A phenylalanine in one of the target's helices is the landmark of this site: a flat, greasy side chain with histidine, isoleucine, leucine and alanine nearby, and charged residues further out. The target is a nucleotidyltransferase substrate binding protein like protein from Methanobrevibacter, and the stretch used here may be only one domain of it.

Target sequence: MEKTLAEEEKLNIYPITKSYELFSHSLIFYDQLEKRIENNPNSKDNEILANVGKSAVIGGFKLFFDQLITIMRKYIEYEDGRDECATYKCFFRTAGEKGLIDDFYKWMEFYRARDSVSEAPYSDEAVNNICLIAKEFDIYAKKIIAVLEEKILEM

The landmark is F29. On one side of it lie E21, L22, H25 and S26; on the other, Q32, L33 and R36. A second stretch, D45 to A56, lines the site with D45, E47, I48, V52 and A56.

The binder is a minibinder of 65 residues, folded as three helices.

Starting binder: NEEAKQFSSLSRESLEFYIPTVDGLIARIEEALRRGAADPEDAREKLEVARRLRDALEEAARAKQ

Predicted complex (target, then binder):
Amino acid sequence: MEKTLAEEEKLNIYPITKSYELFSHSLIFYDQLEKRIENNPNSKDNEILANVGKSAVIGGFKLFFDQLITIMRKYIEYEDGRDECATYKCFFRTAGEKGLIDDFYKWMEFYRARDSVSEAPYSDEAVNNICLIAKEFDIYAKKIIAVLEEKILEM
Amino acid sequence: NEEAKQFSSLSRESLEFYIPTVDGLIARIEEALRRGAADPEDAREKLEVARRLRDALEEAARAKQ
């Protein structure tokens, strides 16, 4: 009558839905702060606004990307058993074969951006690069969430 | 508060997620002051901005119920 812990973990999309909301809102928050900077270019506030906005995007991107990879891996393991990929190249090729993603090279780019923030401190260049990539990642995030929802329903 | 209105489109949960980000920045500025690594006038100005932003985020989050 009660679901097993394994069944609940396999079927639970809520962490991805929540982390996606935090990520997508971090992009909105960042845009709001950037508009303030653009409208008041000489304000003493601007260094703090830029720092806070970029940090929020990095935090949201990191959390969502990691949780997304986790659920993708669980789906692949459900389909194939214990087929473990040792590299992200193997992982994203497998994800493509399973119909989870359709652009291997973009997903490798997103992974490299995520990897660049694995250890603090971040360079200014790395921070700026991640914020640019995060905006593009949102397009792919919407697609993969829809695909995962369909795949989970088929299970 | 006009600053808090800026964030009206964001969920309460998202706003509460960003407050620790601002708190982290505040803590780093305060530590730099304690170590003598920051100009006190510059640090004070930055702290005022960060605390005001934090208050706006908190007010916006409370308004969401």
């Amino acid at each position: 009558m009660e679901k097993t812990l394994a069944e609940e973990e396999k079927l639970n999309i809520y962490p991805i839905t929540k982390s996606y909301e935090l990520f997508s809102h971090s992009l909105i928050f960042y845009d709001q702060l950037e508009k303030r900077i653009e409208n008041n270019p000489n304000s003493k506030d601007n260094e703090i606004l830029a720092n806070v906005g970029k940090s929020a995007v990095i935090g949201g991107f990191k959390l969502f990307f990691d949780q997304l990879i986790t659920i993708m891996r669980k789906y692949i393991e459900y389909e194939d058993g214990r087929d473990e990929c040792a590299t992200y190249k193997c992982f994203f090729r497998t994800a493509g074969e399973k119909g989870l993603i359709d652009d291997f090279y973009k997903w490798m780019e997103f992974y490299r951006a995520r990897d660049s923030v694995s250890e603090a401190p971040y360079s200014d260049e790395a921070v700026n690069n991640i914020c640019l990539i995060a905006k593009e990642f949102d397009i792919y995030a919407k697609k993969i969430i829809a695909v995962l929802e369909e795949k989970i329903l088929e299970m | 508060n006009e600053e808090a209105k800026q964030f009206s489109s964001l969920s309460r949960e998202s706003l509460e997620f960003y407050i620790p980000t601002v708190d982290g920045l505040i803590a780093r500025i305060e530590e730099a002051l304690r170590r003598g690594a920051a100009d006190p006038e510059d640090a004070r100005e930055k702290l005022e901005v960060a605390r005001r932003l934090r208050d706006a985020l908190e007010e916006a989050a409370r308004a969401k119920q």

Helix 1 of the binder brings E3, Q6 and F7 towards Q32, L33 and R36. A loop with S9, L10 and S11 crosses near H25 and F29. Helix 2 places S14, F17, Y18, T21, V22 and L25 along the middle of the site, and helix 3 lays K46, V49, R52, L53 and L57 over the second stretch and back to F29. Every structure and every outcome here is a model's prediction, not a measurement, and experiments could disagree.

Round 1 makes the replacement L10V in the loop after helix 1. The predicted effect is strongly negative, and L10 stays. In the best design so far, L10 rests against H25, I28 and F29. With valine, the model no longer settles on a dependable placement of the binder, so no new contacts can be read. Valine is a smaller hydrophobic residue, and it probably fills this spot less well.

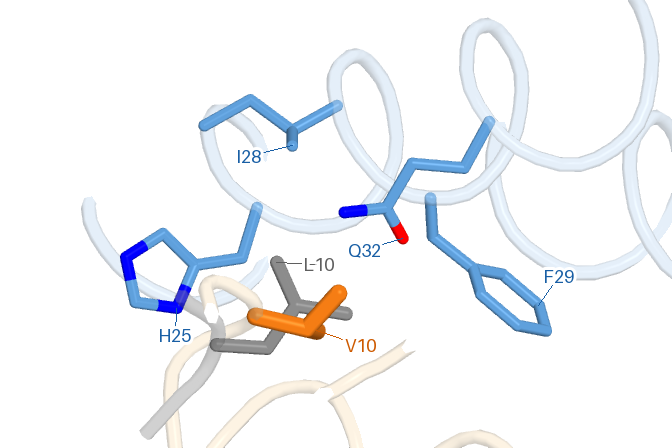
L10V, with the old side chain in gray, the new one in orange and target residues H25, I28, F29 and Q32 in blue, the variant laid onto the earlier design's pose. Throughout, dashed lines are the polar contacts of just the one model drawn; the text counts only contacts that most of the models share.

Round 2 returns to the same loop position with L10Y. This replacement is also predicted to weaken binding by a large margin, so leucine remains. The contacts at stake are again those with H25, I28 and F29, and again the variant has no pose that can be trusted. Tyrosine is much larger than leucine and carries a polar hydroxyl; one or both may be poorly accommodated here.

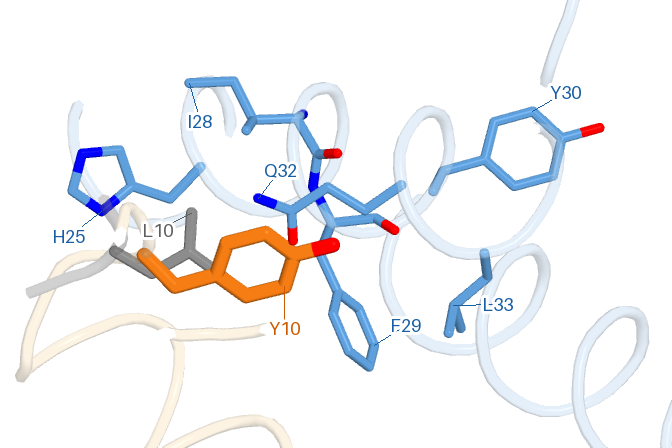
L10Y near target residues H25, I28, F29, Y30, Q32 and L33, the variant laid onto the earlier design's pose.

Round 3 moves to helix 3 with R52H. Binding is predicted to weaken greatly, and the design keeps R52. This arginine forms a salt bridge with the target's D45, although it also sits close to R36, a like charge. The histidine variant gives no reliable pose. Histidine is shorter than arginine and mostly uncharged at neutral pH, so a weaker attraction to D45 is a likely part of the loss.

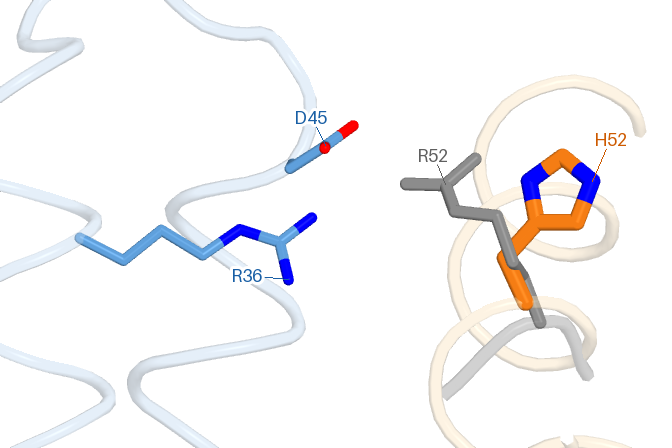
R52H, with target residues R36 and D45.

Round 4 stays on helix 3 and tries V49Y. The predicted effect is strongly negative, and V49 is kept. The valine lies against D45 and I48 of the target. With tyrosine the predicted placement becomes too uncertain to interpret. The likeliest reason is size: the new side chain is far bulkier than the one it replaces.

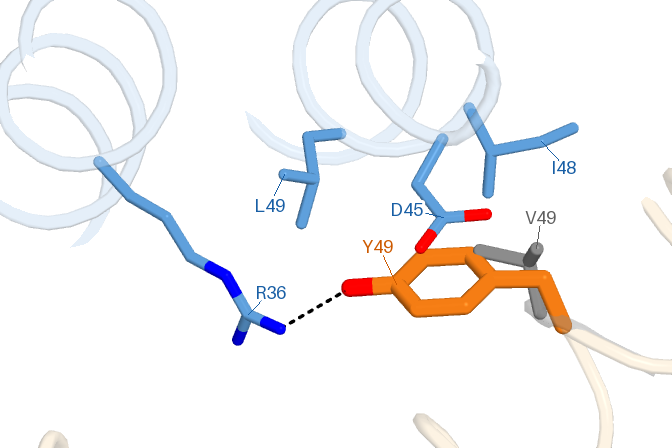
V49Y, with target residues R36, D45, I48 and L49.

Round 5 goes to helix 1 with F7E. It is predicted to weaken binding severely, so the phenylalanine stays. F7 touches F29 and L33, both hydrophobic. Glutamate leaves the model without a dependable pose. A negative charge gains little from such neighbors and would have to give up water to sit among them, which probably accounts for the drop.

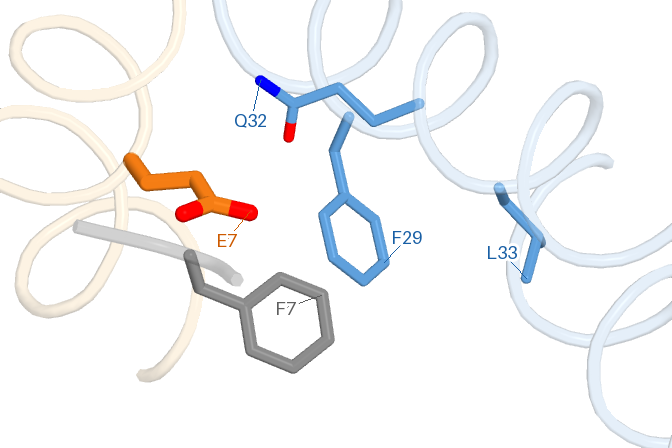
F7E, with target residues F29, Q32 and L33.

Round 6 replaces a charged residue with a greasy one, K46L on helix 3. Here too the predicted effect is strongly negative, and the lysine is retained. K46 forms a salt bridge with the target's E47 and also lies against I48. Leucine could in principle still suit I48, but it has no charge to offer E47, and that loss may matter; the variant's pose is too unsure to show more.

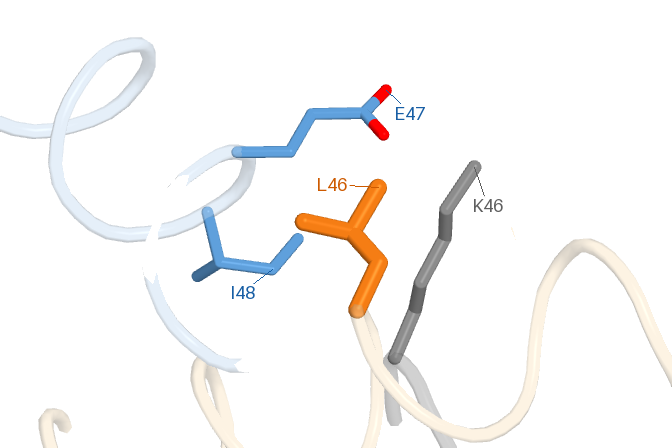
K46L near target residues E47 and I48, the variant laid onto the earlier design's pose.

Round 7 is V49T, at the helix 3 position already tested with tyrosine. This replacement is predicted to strengthen binding, plainly though not hugely, and it becomes the best design so far. Valine's contacts with D45 and I48 are kept, and threonine adds a hydrogen bond to D45. Threonine is close to valine in size but has a hydroxyl, so it can plausibly serve the acidic neighbor without crowding the hydrophobic one.

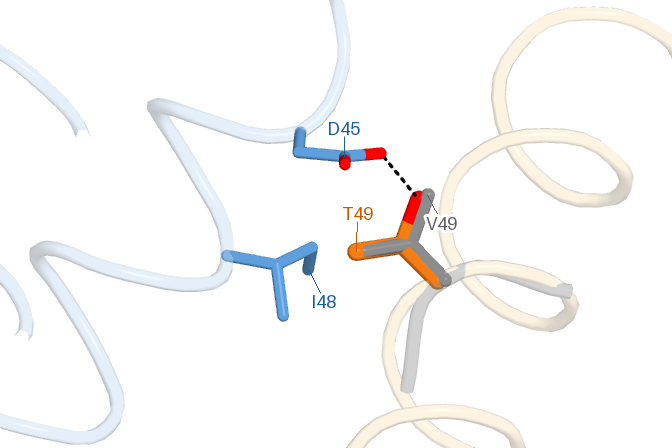
V49T, with target residues D45 and I48.

Round 8 builds on T49 and makes the replacement Q6L in helix 1. The predicted effect is strongly negative, so Q6 stays. The glutamine's side chain hydrogen-bonds to the backbone of Q32 and to R36, and it touches both residues. Leucine keeps contact with R36 but loses both side-chain hydrogen bonds; the one made by the binder's own backbone to Q32 survives. Elsewhere Y18 gains a hydrogen bond to the backbone of H25, which evidently doesn't compensate. The lost polar contacts are the probable cause.

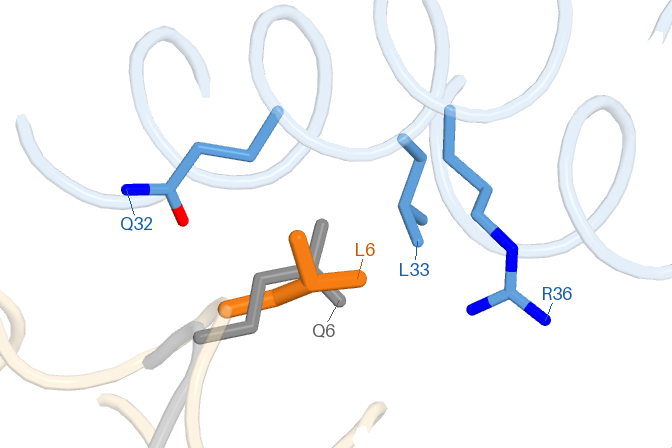
Q6L, with target residues Q32, L33 and R36.

Round 9 tests L53Y on helix 3. Binding is predicted to weaken by a large margin, and L53 remains. The leucine sits against V52 of the target, a small hydrophobic partner. With tyrosine no trustworthy pose emerges. A larger, partly polar side chain may not fit in leucine's place, though without a pose this is only a guess.

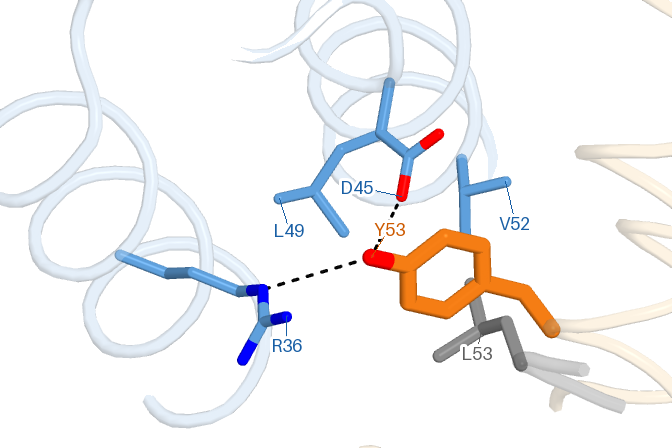
L53Y, with target residues R36, D45, L49 and V52.

Round 10 makes F7Y, a gentler change at the helix 1 position where glutamate was tried. The predicted effect is close to neutral, and the best design so far doesn't change. Tyrosine keeps the contacts with F29 and L33 and adds a hydrogen bond to R36. At the same time E3 loses its contact with R36 beyond the salt bridge, and Q6 loses its hydrogen bond to the backbone of Q32 along with its packing there. Gains and losses may simply offset each other.

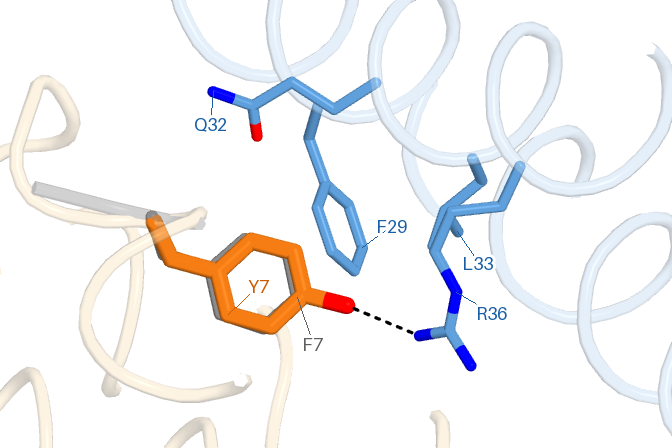
F7Y, with target residues F29, Q32, L33 and R36.

Round 11 turns to the middle of helix 2 with Y18F. It is predicted to strengthen binding, again by a plain margin, and F18 is carried forward together with T49. The tyrosine has hydrogen bonds to the backbone of L22 and S26, and its ring lies against H25, S26, F29 and A56. Phenylalanine gives up the hydrogen bonds and keeps all the ring contacts. One reading is that burying the hydroxyl costs more than its hydrogen bonds return; the contacts alone, which only shrink, don't prove it.

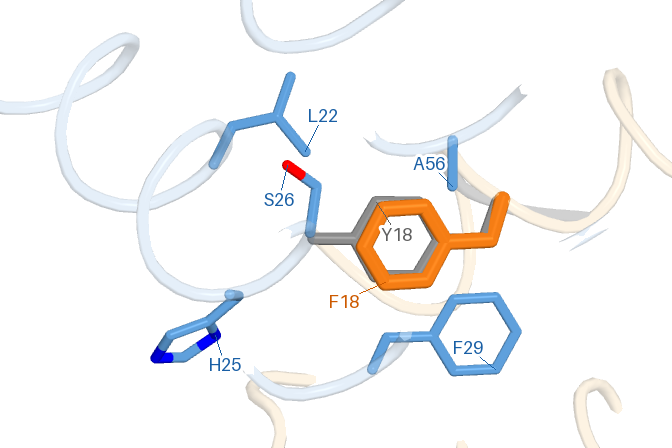
Y18F, with target residues L22, H25, S26, F29 and A56.

Round 12 repeats Q6L, now with F18 and T49 in place. It is predicted to weaken binding, a plain loss this time, and the glutamine stays. Leucine retains only the hydrogen bond from the binder's backbone to Q32. The side-chain hydrogen bonds to R36 and to the backbone of Q32 disappear, as does the packing on both residues. The inference from the earlier test holds: a hydrocarbon side chain can't replace glutamine's polar contacts.

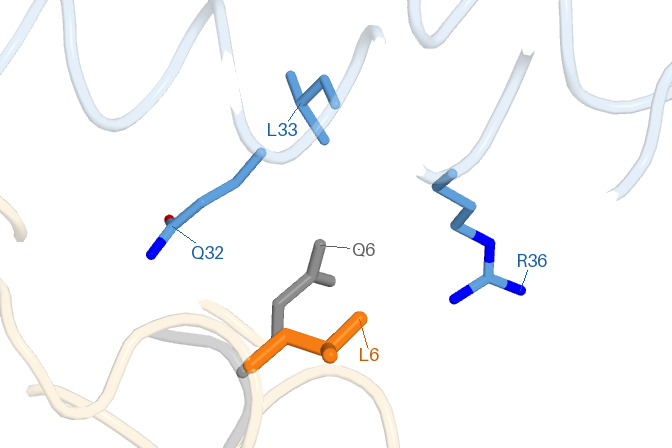
Q6L in the updated design, with target residues Q32, L33 and R36.

Round 13 tries S11K in the loop. The predicted effect is negative, and S11 is kept. The serine forms hydrogen bonds to H25 through both its backbone and its side chain. Lysine loses both, and in exchange it touches E21 and H25 and forms a salt bridge with E21. R52 also ends up close to R36, like charge near like charge. The new salt bridge apparently doesn't repay the lost hydrogen bonds.

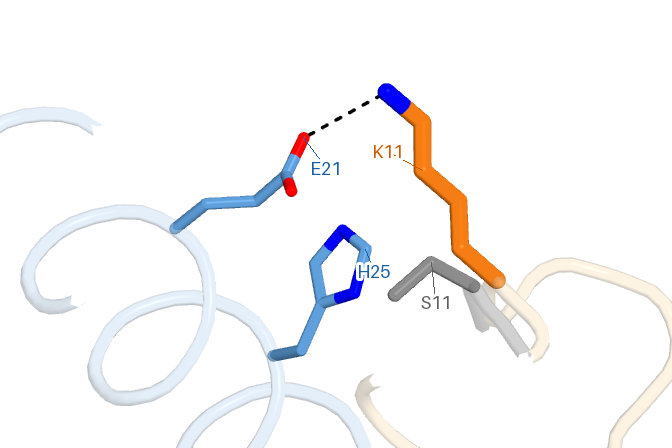
S11K, with target residues E21 and H25.

Round 14 reverses a charge on helix 3 with K46E. Binding is predicted to weaken, and K46 remains. Lysine forms a salt bridge with E47 and rests against E47 and I48. Glutamate still touches I48, but now a negative charge faces the negative E47. Elsewhere L25 loses its contact with N51, and R52 comes close to R36. Repulsion in place of attraction at E47 is the simplest explanation.

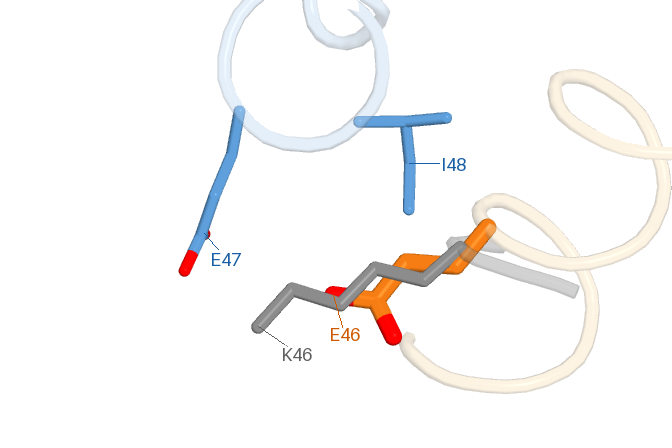
K46E, with target residues E47 and I48.

Round 15 brings back F7Y, this time alongside F18 and T49. The predicted effect is again about neutral, so F7 stays. Tyrosine holds its place against F29 and L33 and gains a hydrogen bond to R36, while Q6 loses its own hydrogen bond to that same arginine. The exchange looks roughly even, which fits the outcome.

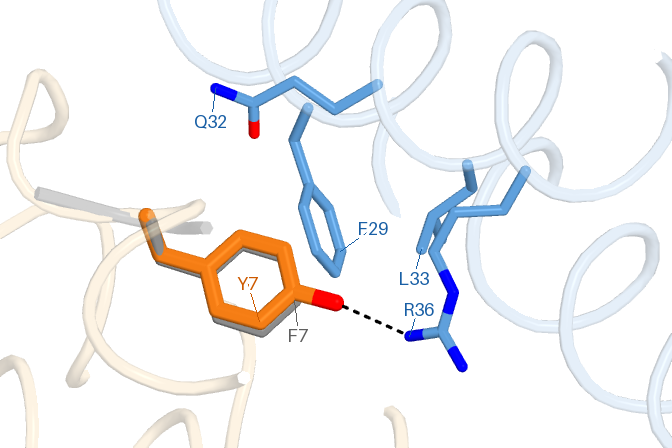
F7Y in the updated design, with target residues F29, Q32, L33 and R36.

Round 16 trims a side chain near the end of helix 3 with L57V. There is no clear predicted change, and the leucine is kept. Both residues touch F29. R52 moves close to R36, a small disadvantage on paper. Since valine is still hydrophobic and still reaches F29, the position seems to tolerate the smaller size.

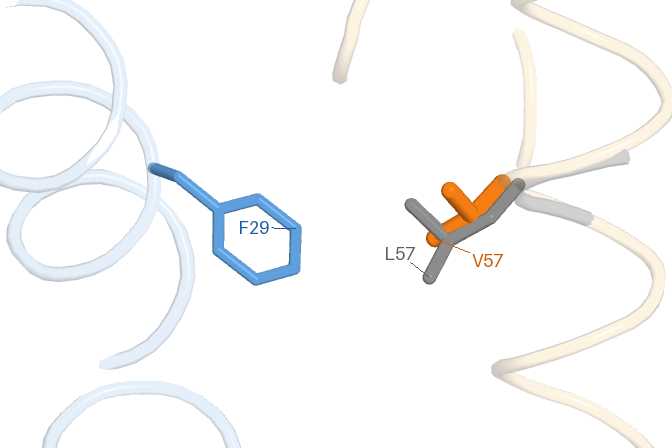
L57V, with target residue F29.

Round 17 makes L25S on helix 2. The predicted effect is about neutral, and L25 stays in the design. Leucine rests against I48 and N51; serine loses both and has only a slight contact with V52. T21 gains contact with V52, while R52 comes near R36. Losing a hydrophobic side chain would usually be expected to cost something, and the contacts don't fully explain why it doesn't here.

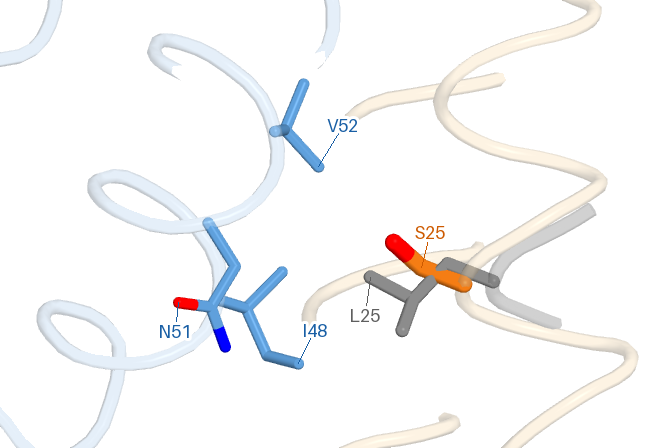
L25S, with target residues I48, N51 and V52.

Round 18 adds bulk on helix 3 with A50L. The prediction is again essentially level, and A50 remains. Alanine hardly reaches I48, whereas leucine lies firmly against it. L25 also gains contact with V52, and T49 with L49. Against that, Q6 loses its packing on R36, F7 its contact with L33, and S9 its hydrogen bond to Q32. The added hydrophobic contact is probably offset by these losses.

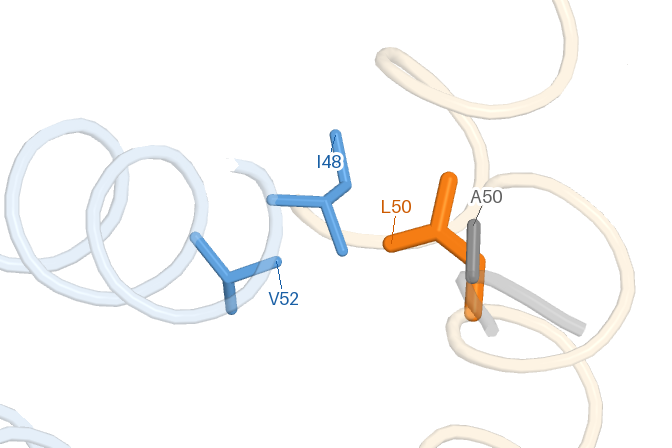
A50L, with target residues I48 and V52.

The best design overall is therefore the starting binder with V49T + Y18F, and it is predicted to bind far better than the start.

Final binder: NEEAKQFSSLSRESLEFFIPTVDGLIARIEEALRRGAADPEDAREKLETARRLRDALEEAARAKQ

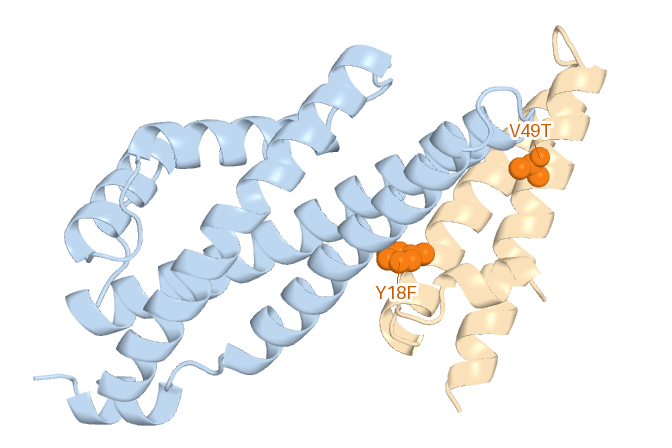
The whole final complex, with the target in pale blue, the binder in pale orange and the side chains that differ from the start as orange spheres.

What this target wants, as far as the predictions go, is a hydrophobic center with well-matched polar contacts around it. Near F29, the predictions favor leucine at binder position 10, where both a smaller and a larger residue lose heavily. They favor an aromatic ring at position 7: phenylalanine and tyrosine come out level, while glutamate fails badly. At position 18 phenylalanine is preferred to tyrosine, even though it makes fewer hydrogen bonds, so a polar group isn't automatically worth having there.

Around this center the polar partners matter. Position 6 favors glutamine, whose side chain serves Q32 and R36; leucine loses in both backgrounds. Position 11 favors a small serine hydrogen-bonded to H25 over a lysine reaching for E21. Position 46 favors a positive charge facing E47, since neither a neutral nor a negative replacement holds up. Position 52 favors arginine over histidine opposite D45, though R36 nearby makes it a mixed setting. Position 49 favors a small side chain, best of all threonine, which can bond to D45 and still touch I48; tyrosine is predicted to be far worse.

Leucine at position 53 is preferred to tyrosine against V52. Positions 25, 50 and 57 look more forgiving: the single change tried at each makes little predicted difference, so they may be freer to vary. The things to avoid are a charge against F29 and L33, a negative charge beside E47, and large side chains at positions 49 and 53. Where a variant has no dependable pose, the reason for its loss remains a guess, and whether any of these designs truly binds is still unknown.